Designing a minibinder against a Klebsiella cell division protein

A phenylalanine in a loop rich in rings, close to a tryptophan and a histidine, marks this site on a Klebsiella cell division protein. The binder is a 65-residue minibinder with two helices. All structures and outcomes here come from computation, with nothing measured at the bench.

Target sequence: MTDSLPVRLLPTEILAGAAIRSRDITLGDDPGINGQLWDPQRIDITAQQGTWERWTVRADRPQSFHIEGVMFQVRNVNGSAPFPEDRGWKDTVWIDGQVELLVYYNQPSWPHFPFQYLSQTLELADRGSIGQILVNPAP

Starting binder: SVEEEIEELYEIKYNIQMEIRKRFPELFPDISPEEAAKIISGIMKELRKIFESREKKLLEKLKKQ

In silico complex, binder last:
Amino acid sequence: MTDSLPVRLLPTEILAGAAIRSRDITLGDDPGINGQLWDPQRIDITAQQGTWERWTVRADRPQSFHIEGVMFQVRNVNGSAPFPEDRGWKDTVWIDGQVELLVYYNQPSWPHFPFQYLSQTLELADRGSIGQILVNPAP
Amino acid sequence: SVEEEIEELYEIKYNIQMEIRKRFPELFPDISPEEAAKIISGIMKELRKIFESREKKLLEKLKKQ
């Protein structure tokens, strides 16, 4: 067998038990995430390769949400089980209300260009609904 | 299985993105990292549309089980 952990080998139950932290993300009516506009000089999230986190993402109005460079599964949608279209590994999810995501950091972002997370709805990303994640390589 | 196909589809998409992010600065050193990120994001946005269309069809098969 192999020591590697390819994307498709992590069952949901194992991921849920291994989360090292939780984060609350608010996608507002106005541009910005958690009330902050995109700043290319600011790292909003620092994470560790090979770990996973629980993200609760709430949208003040329905929006599409994308996280670059990570793997996530939708754990629930407004407290209920996800519909089939929201199951499996994803990098984008439509949010009407609130979702809980199990986010896994498979690859480092390397210092020269962090991963971005953003709203893709109604040009909110163009107006500054972008955050930046630095994923540090595993020790 | 249909579940395995869906996972393979995501794996391929993810690996394409990671390889491009790794190789793009080596192949195009005159393009700034910020501009490279914009270009790569645009490419992946279009690829996501194709991959999501295929995933949707596979998920419809699962619903019929």

At the start, binder helix 1 lies across target Gly69 to Met71 and reaches the phenylalanine, Phe113. Helix 2 runs from Phe113 past target His66 to Glu85. Each variant makes one change to the incumbent, the best design so far.

1. Q: Is the binder improved by S41H, in helix 2? A: It appears so; predicted binding rises. Ser41 only grazes target Glu68, whereas histidine packs against target Trp38 and Ile130, probably filling space that serine cannot reach. The pose also shifts, bringing binder Phe24 and Ala36 onto target Phe113 and binder Met44 onto Glu68. S41H is carried forward.

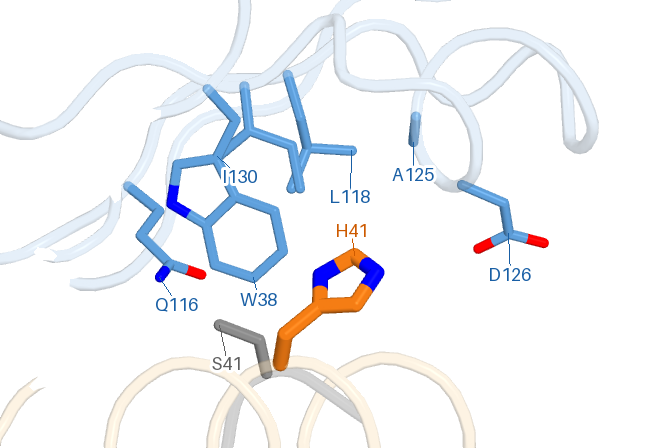
S41H near target Trp38 and Ile130, with the old binder laid onto the new pose, the old side chain gray, the new one orange and target residues blue. Throughout, dashed lines are the polar contacts of just the one model drawn; the text counts only contacts that most of the models share.

2. Q: Were the binder to carry R21Y, in helix 1, how would it fare? A: Likely better than the incumbent. Arg21 packs on target Phe115 and hydrogen-bonds to the Pro114 backbone. Tyrosine keeps Phe115, adds Trp110 and Phe113, and hydrogen-bonds to Glu68. A ring seems to suit this aromatic cluster better than a flexible, charged chain. The change is kept.

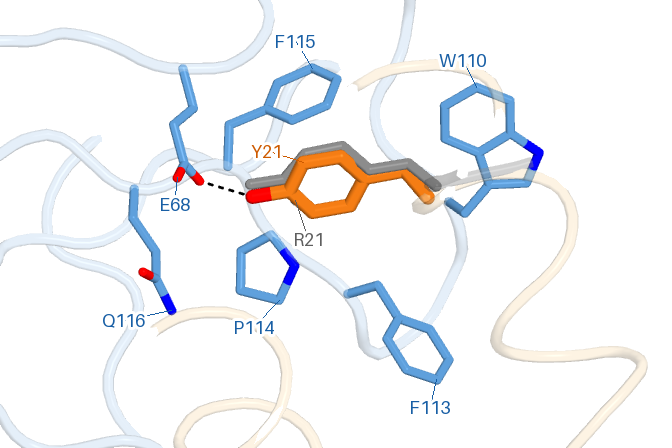
R21Y with target Glu68, Trp110, Phe113 and Phe115.

3. Q: Which way does predicted binding move with K63R, near the end of helix 2? A: Nowhere; it stays about flat. Lysine and arginine both rest on target Glu85 and both are positive, so the swap probably offers little new. The incumbent stands.

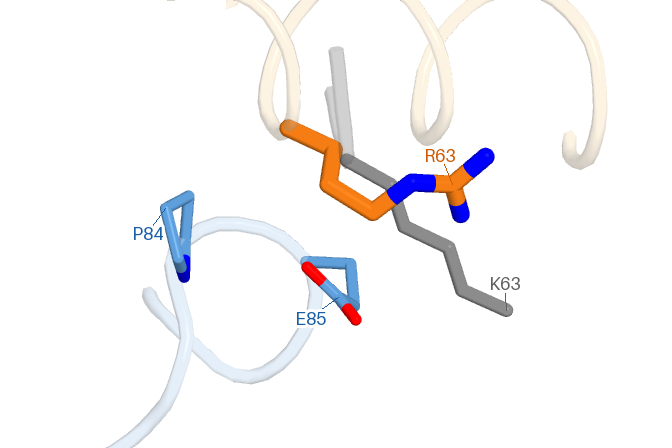
K63R beside target Pro84 and Glu85.

4. Q: Is K13F, in helix 1, a predicted gain, a loss or neutral? A: A large loss. Lys13 forms a salt bridge with target Asp91, which phenylalanine cannot make. The variant has no reliable modelled placement, so its contacts are unknown; the missing charge, the bulky ring or both could be responsible. Lys13 stays.

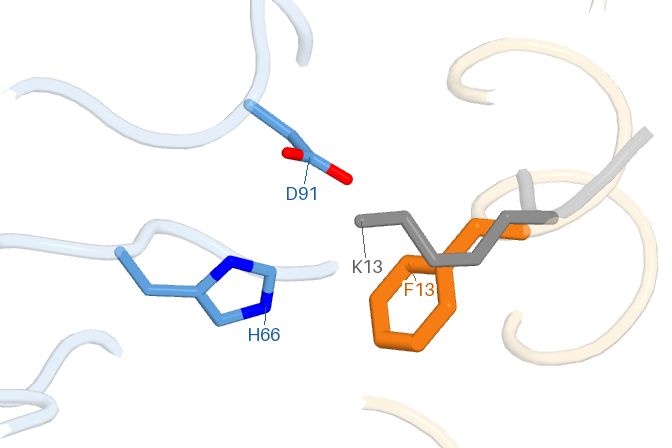
K13F near target His66 and Asp91, with the variant laid onto the earlier design's pose.

5. Q: Is the L62I variant, changed late in helix 2, expected to bind more strongly than the incumbent? A: No, about equally. Both side chains pack on target Pro84 and Glu85, suggesting that this spot accepts either branching pattern. The change is not adopted.

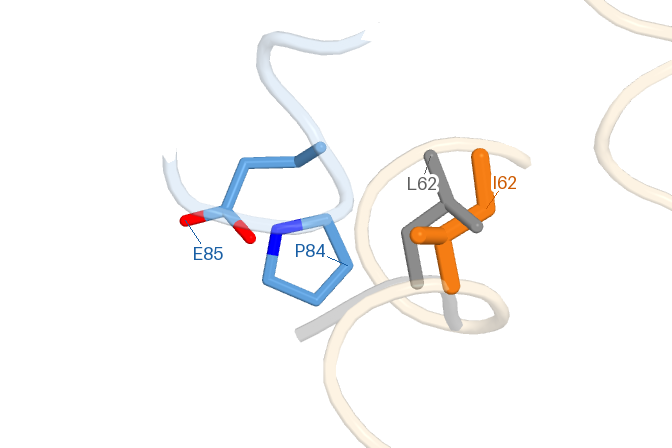
L62I beside target Pro84 and Glu85.

6. Q: Does M44I, midway along helix 2, help or harm predicted binding? A: It harms it badly. Met44 packs on target Glu68, while isoleucine makes no lasting contact. The pose shifts, and binder Ala37 loses its hold on target Pro40 and Gln116. The shorter, branched side chain may lack methionine's reach and flexibility. Met44 remains.

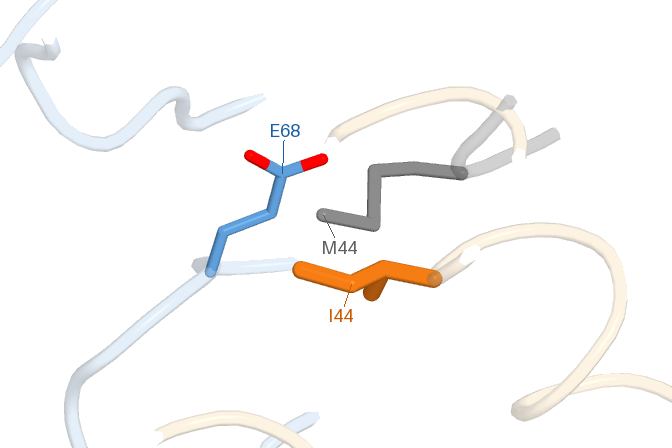
M44I near target Glu68.

7. Q: Is the binder improved by M18E, in helix 1? A: It appears not; predicted binding worsens sharply. Met18 lies against target Gly69, Gln107 and Phe115, but glutamate merely brushes Gln107. The pose moves, and binder Tyr14 stops packing on Gly69. A charge is probably costly in this largely nonpolar niche. The variant is discarded.

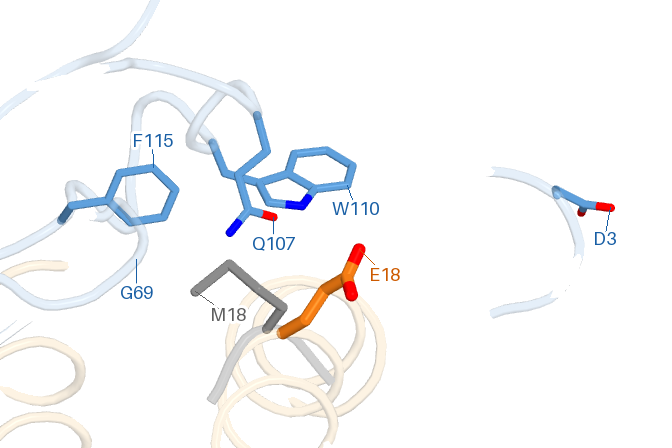
M18E with target Gly69, Gln107, Trp110 and Phe115.

8. Q: With K45M, in helix 2, how would the binder compare with the incumbent? A: Likely on par. Lys45 packs on target Leu122 and forms a salt bridge with Asp126; methionine keeps neither contact. Binder His41 also loses a hydrogen bond to Asp126, while binder Arg48 gains one to target His66. The Asp126 contacts seem dispensable or easily offset. Lys45 is retained.

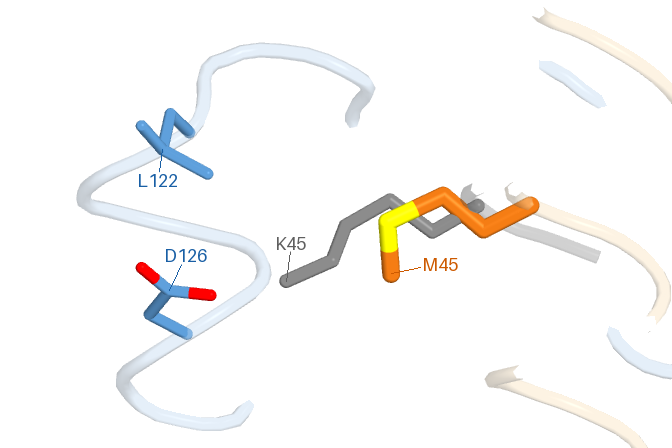
K45M near target Leu122 and Asp126.

9. Q: In which direction does P25M, late in helix 1, move predicted binding? A: Downward. Pro25 packs on target Phe113, and methionine touches both Phe113 and Trp110. However, binder Lys22 comes off Trp110 and binder His41 loses its bond to Asp126. The longer side chain may crowd its neighbours, though the contacts do not settle this. The incumbent holds.

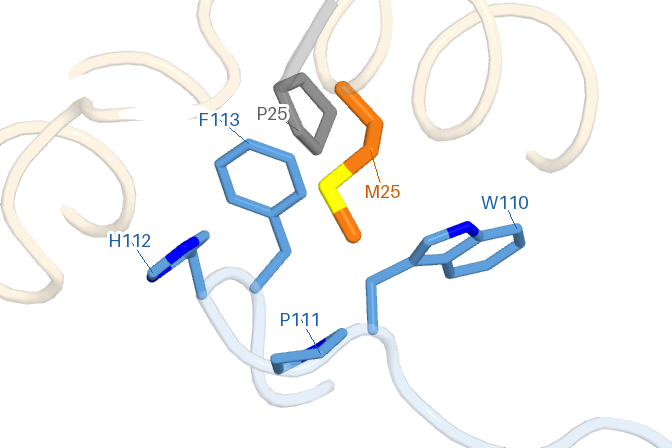
P25M beside the target loop from Trp110 to Phe113.

10. Q: Should K63N, at the tail of helix 2, be labelled a predicted gain, a loss or neutral? A: Neutral. Lysine packs on target Glu85, whereas asparagine only skims Pro84 and Glu85. Together with K63R, this suggests that neither length nor charge matters much here. Nothing is carried forward.

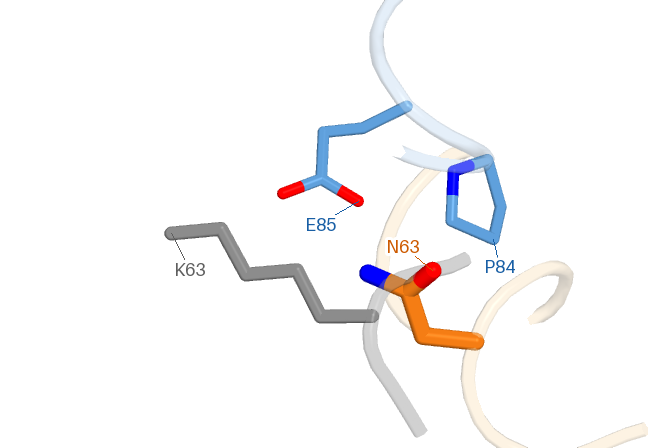
K63N beside target Pro84 and Glu85.

11. Q: Is A37L, early in helix 2, predicted to give a stronger binder than the incumbent? A: No, a weaker one. Ala37 nestles against target Trp38 and Pro40, and its backbone hydrogen-bonds to Gln116. Leucine keeps Pro40 and reaches Phe113 and Pro114, but gives up Trp38 and that bond. Its bulk probably keeps the helix from sitting close. Alanine stays.

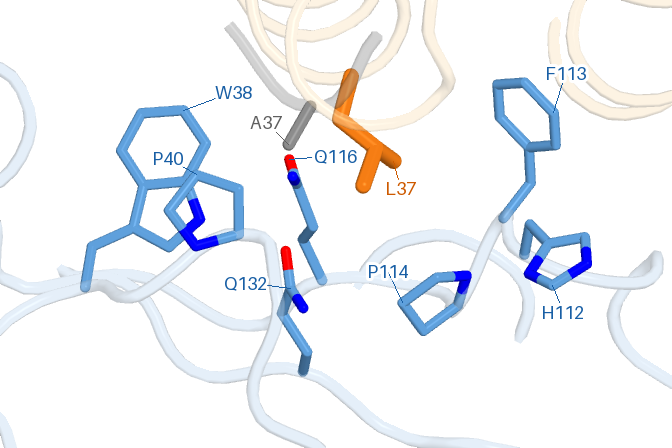
A37L among target Trp38, Pro40, Phe113, Pro114 and Gln116.

12. Q: Is M18L, in helix 1, expected to help or harm binding? A: It helps. Leucine keeps methionine's contacts with target Gly69, Gln107 and Phe115 and adds Val7. Binder Glu11 gains a salt bridge with target Arg8, although binder Tyr21 and Lys22 leave Trp110. Set beside M18E, this points to a niche that prefers nonpolar side chains. The variant becomes the incumbent.

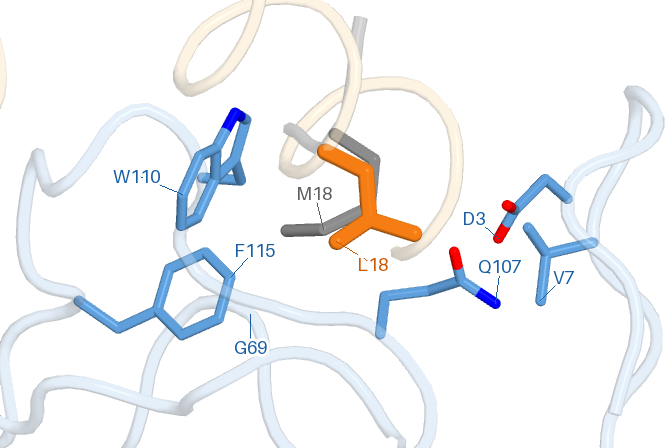
M18L with target Val7, Gly69, Gln107 and Phe115.

13. Q: Does A37D, in helix 2, improve the binder? A: It appears not; predicted binding falls steeply. Alanine packs on target Trp38 and bonds through its backbone to Gln116, while aspartate hardly touches either. Binder Tyr14 also loses its hydrogen bond to the target Gly69 backbone. As with leucine, there seems to be too little room, and charge probably adds to the cost. Ala37 remains.

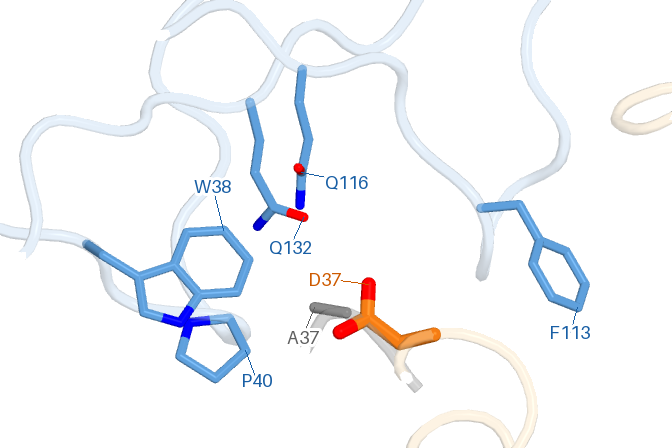
A37D near target Trp38, Pro40 and Gln116.

14. Q: Were the binder to carry P25S, in helix 1, how would it fare? A: Likely better than the incumbent. Proline packs on target Phe113; serine keeps that contact, adds Trp110 and hydrogen-bonds to the Pro111 backbone. Binder Leu18, Tyr21 and Lys22 settle onto Trp110, though Tyr21 loses its bond to target Glu68. Since methionine also reaches Trp110 yet fares worse, serine's small size and hydrogen bond are the likelier advantages. The change is kept.

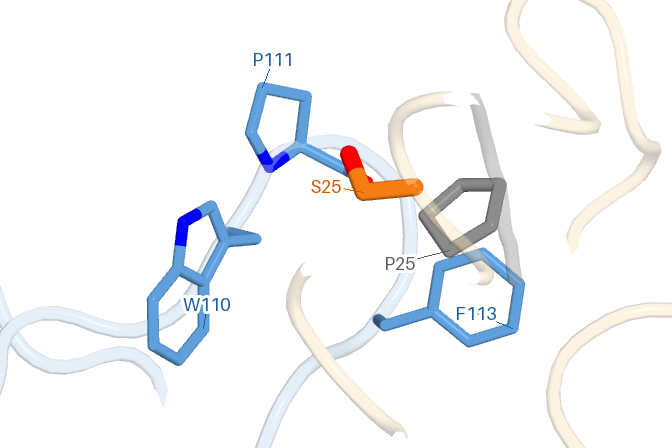
P25S with target Trp110, Pro111 and Phe113.

15. Q: Where does predicted binding go with F24L, in helix 1? A: It stays roughly level. Phenylalanine and leucine both pack on target Phe113, so nonpolar contact appears sufficient without a ring. The incumbent is unchanged.

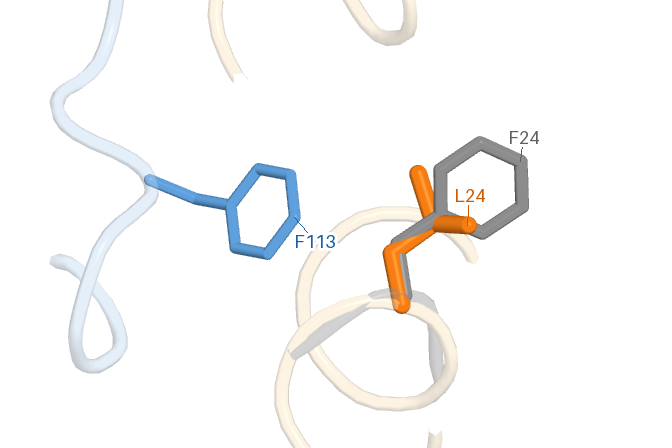
F24L against target Phe113.

16. Q: Does Y10H, early in helix 1, count as a predicted gain, a loss or neutral? A: Neutral. Tyr10 hydrogen-bonds to target Lys90, and histidine bonds instead to the Trp89 backbone. One polar contact seems to stand in for the other. Tyr10 stays.

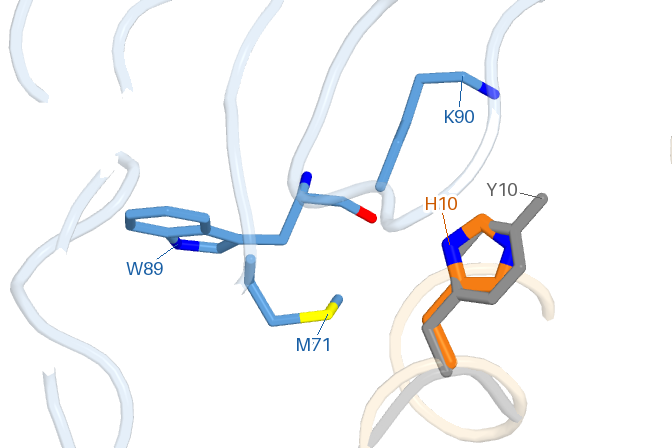
Y10H near target Met71, Trp89 and Lys90.

17. Q: Is the P33D variant, changed at the start of helix 2, a stronger predicted binder? A: No, it is about equivalent. Proline packs on target Pro40 and Gln41, and aspartate keeps only Gln41. Binder Ile31 and Ala36 gain contacts with target His112, which may offset the loss. The change is not adopted.

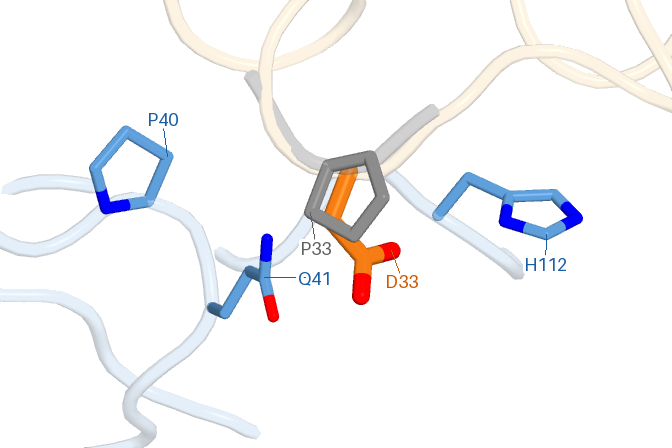
P33D near target Pro40, Gln41 and His112.

The best design overall is variant 14, which combines S41H, R21Y, M18L and P25S. It is predicted to bind far better than the starting binder, and its interface is modelled with confidence.

Final binder: SVEEEIEELYEIKYNIQLEIYKRFSELFPDISPEEAAKIIHGIMKELRKIFESREKKLLEKLKKQ

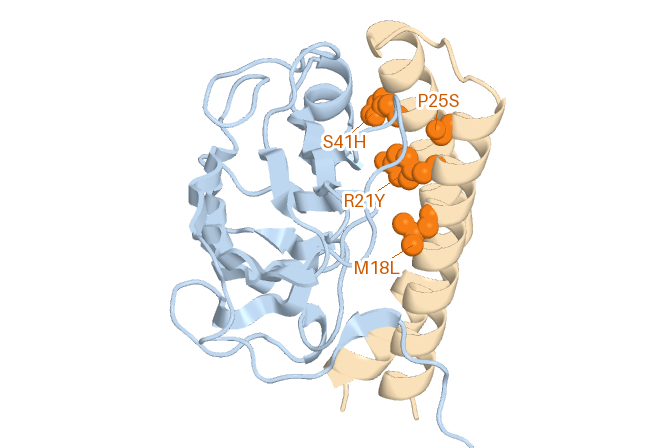
The final complex, with the target pale blue, the binder pale orange and side chains that differ from the start as orange spheres.

The predictions favor a binder that surrounds the target's Trp110, Phe113 and Phe115. On helix 1, they favor nonpolar leucine at 18, aromatic tyrosine at 21 and a small hydrogen-bonding serine at 25. Binder Tyr14 covers target Gly69 to Met71, though no variant tests it, and Lys13 is worth keeping opposite target Asp91. On helix 2, they favor tiny alanine at 37 and histidine at 41, both against target Trp38, and flexible methionine at 44 over target Glu68.

They disfavor acidic side chains at binder positions 18 and 37, added bulk at 25 and 37, phenylalanine at 13 and isoleucine at 44. Positions 10, 24, 33, 45, 62 and 63 tolerate the changes tried, with no clear predicted benefit.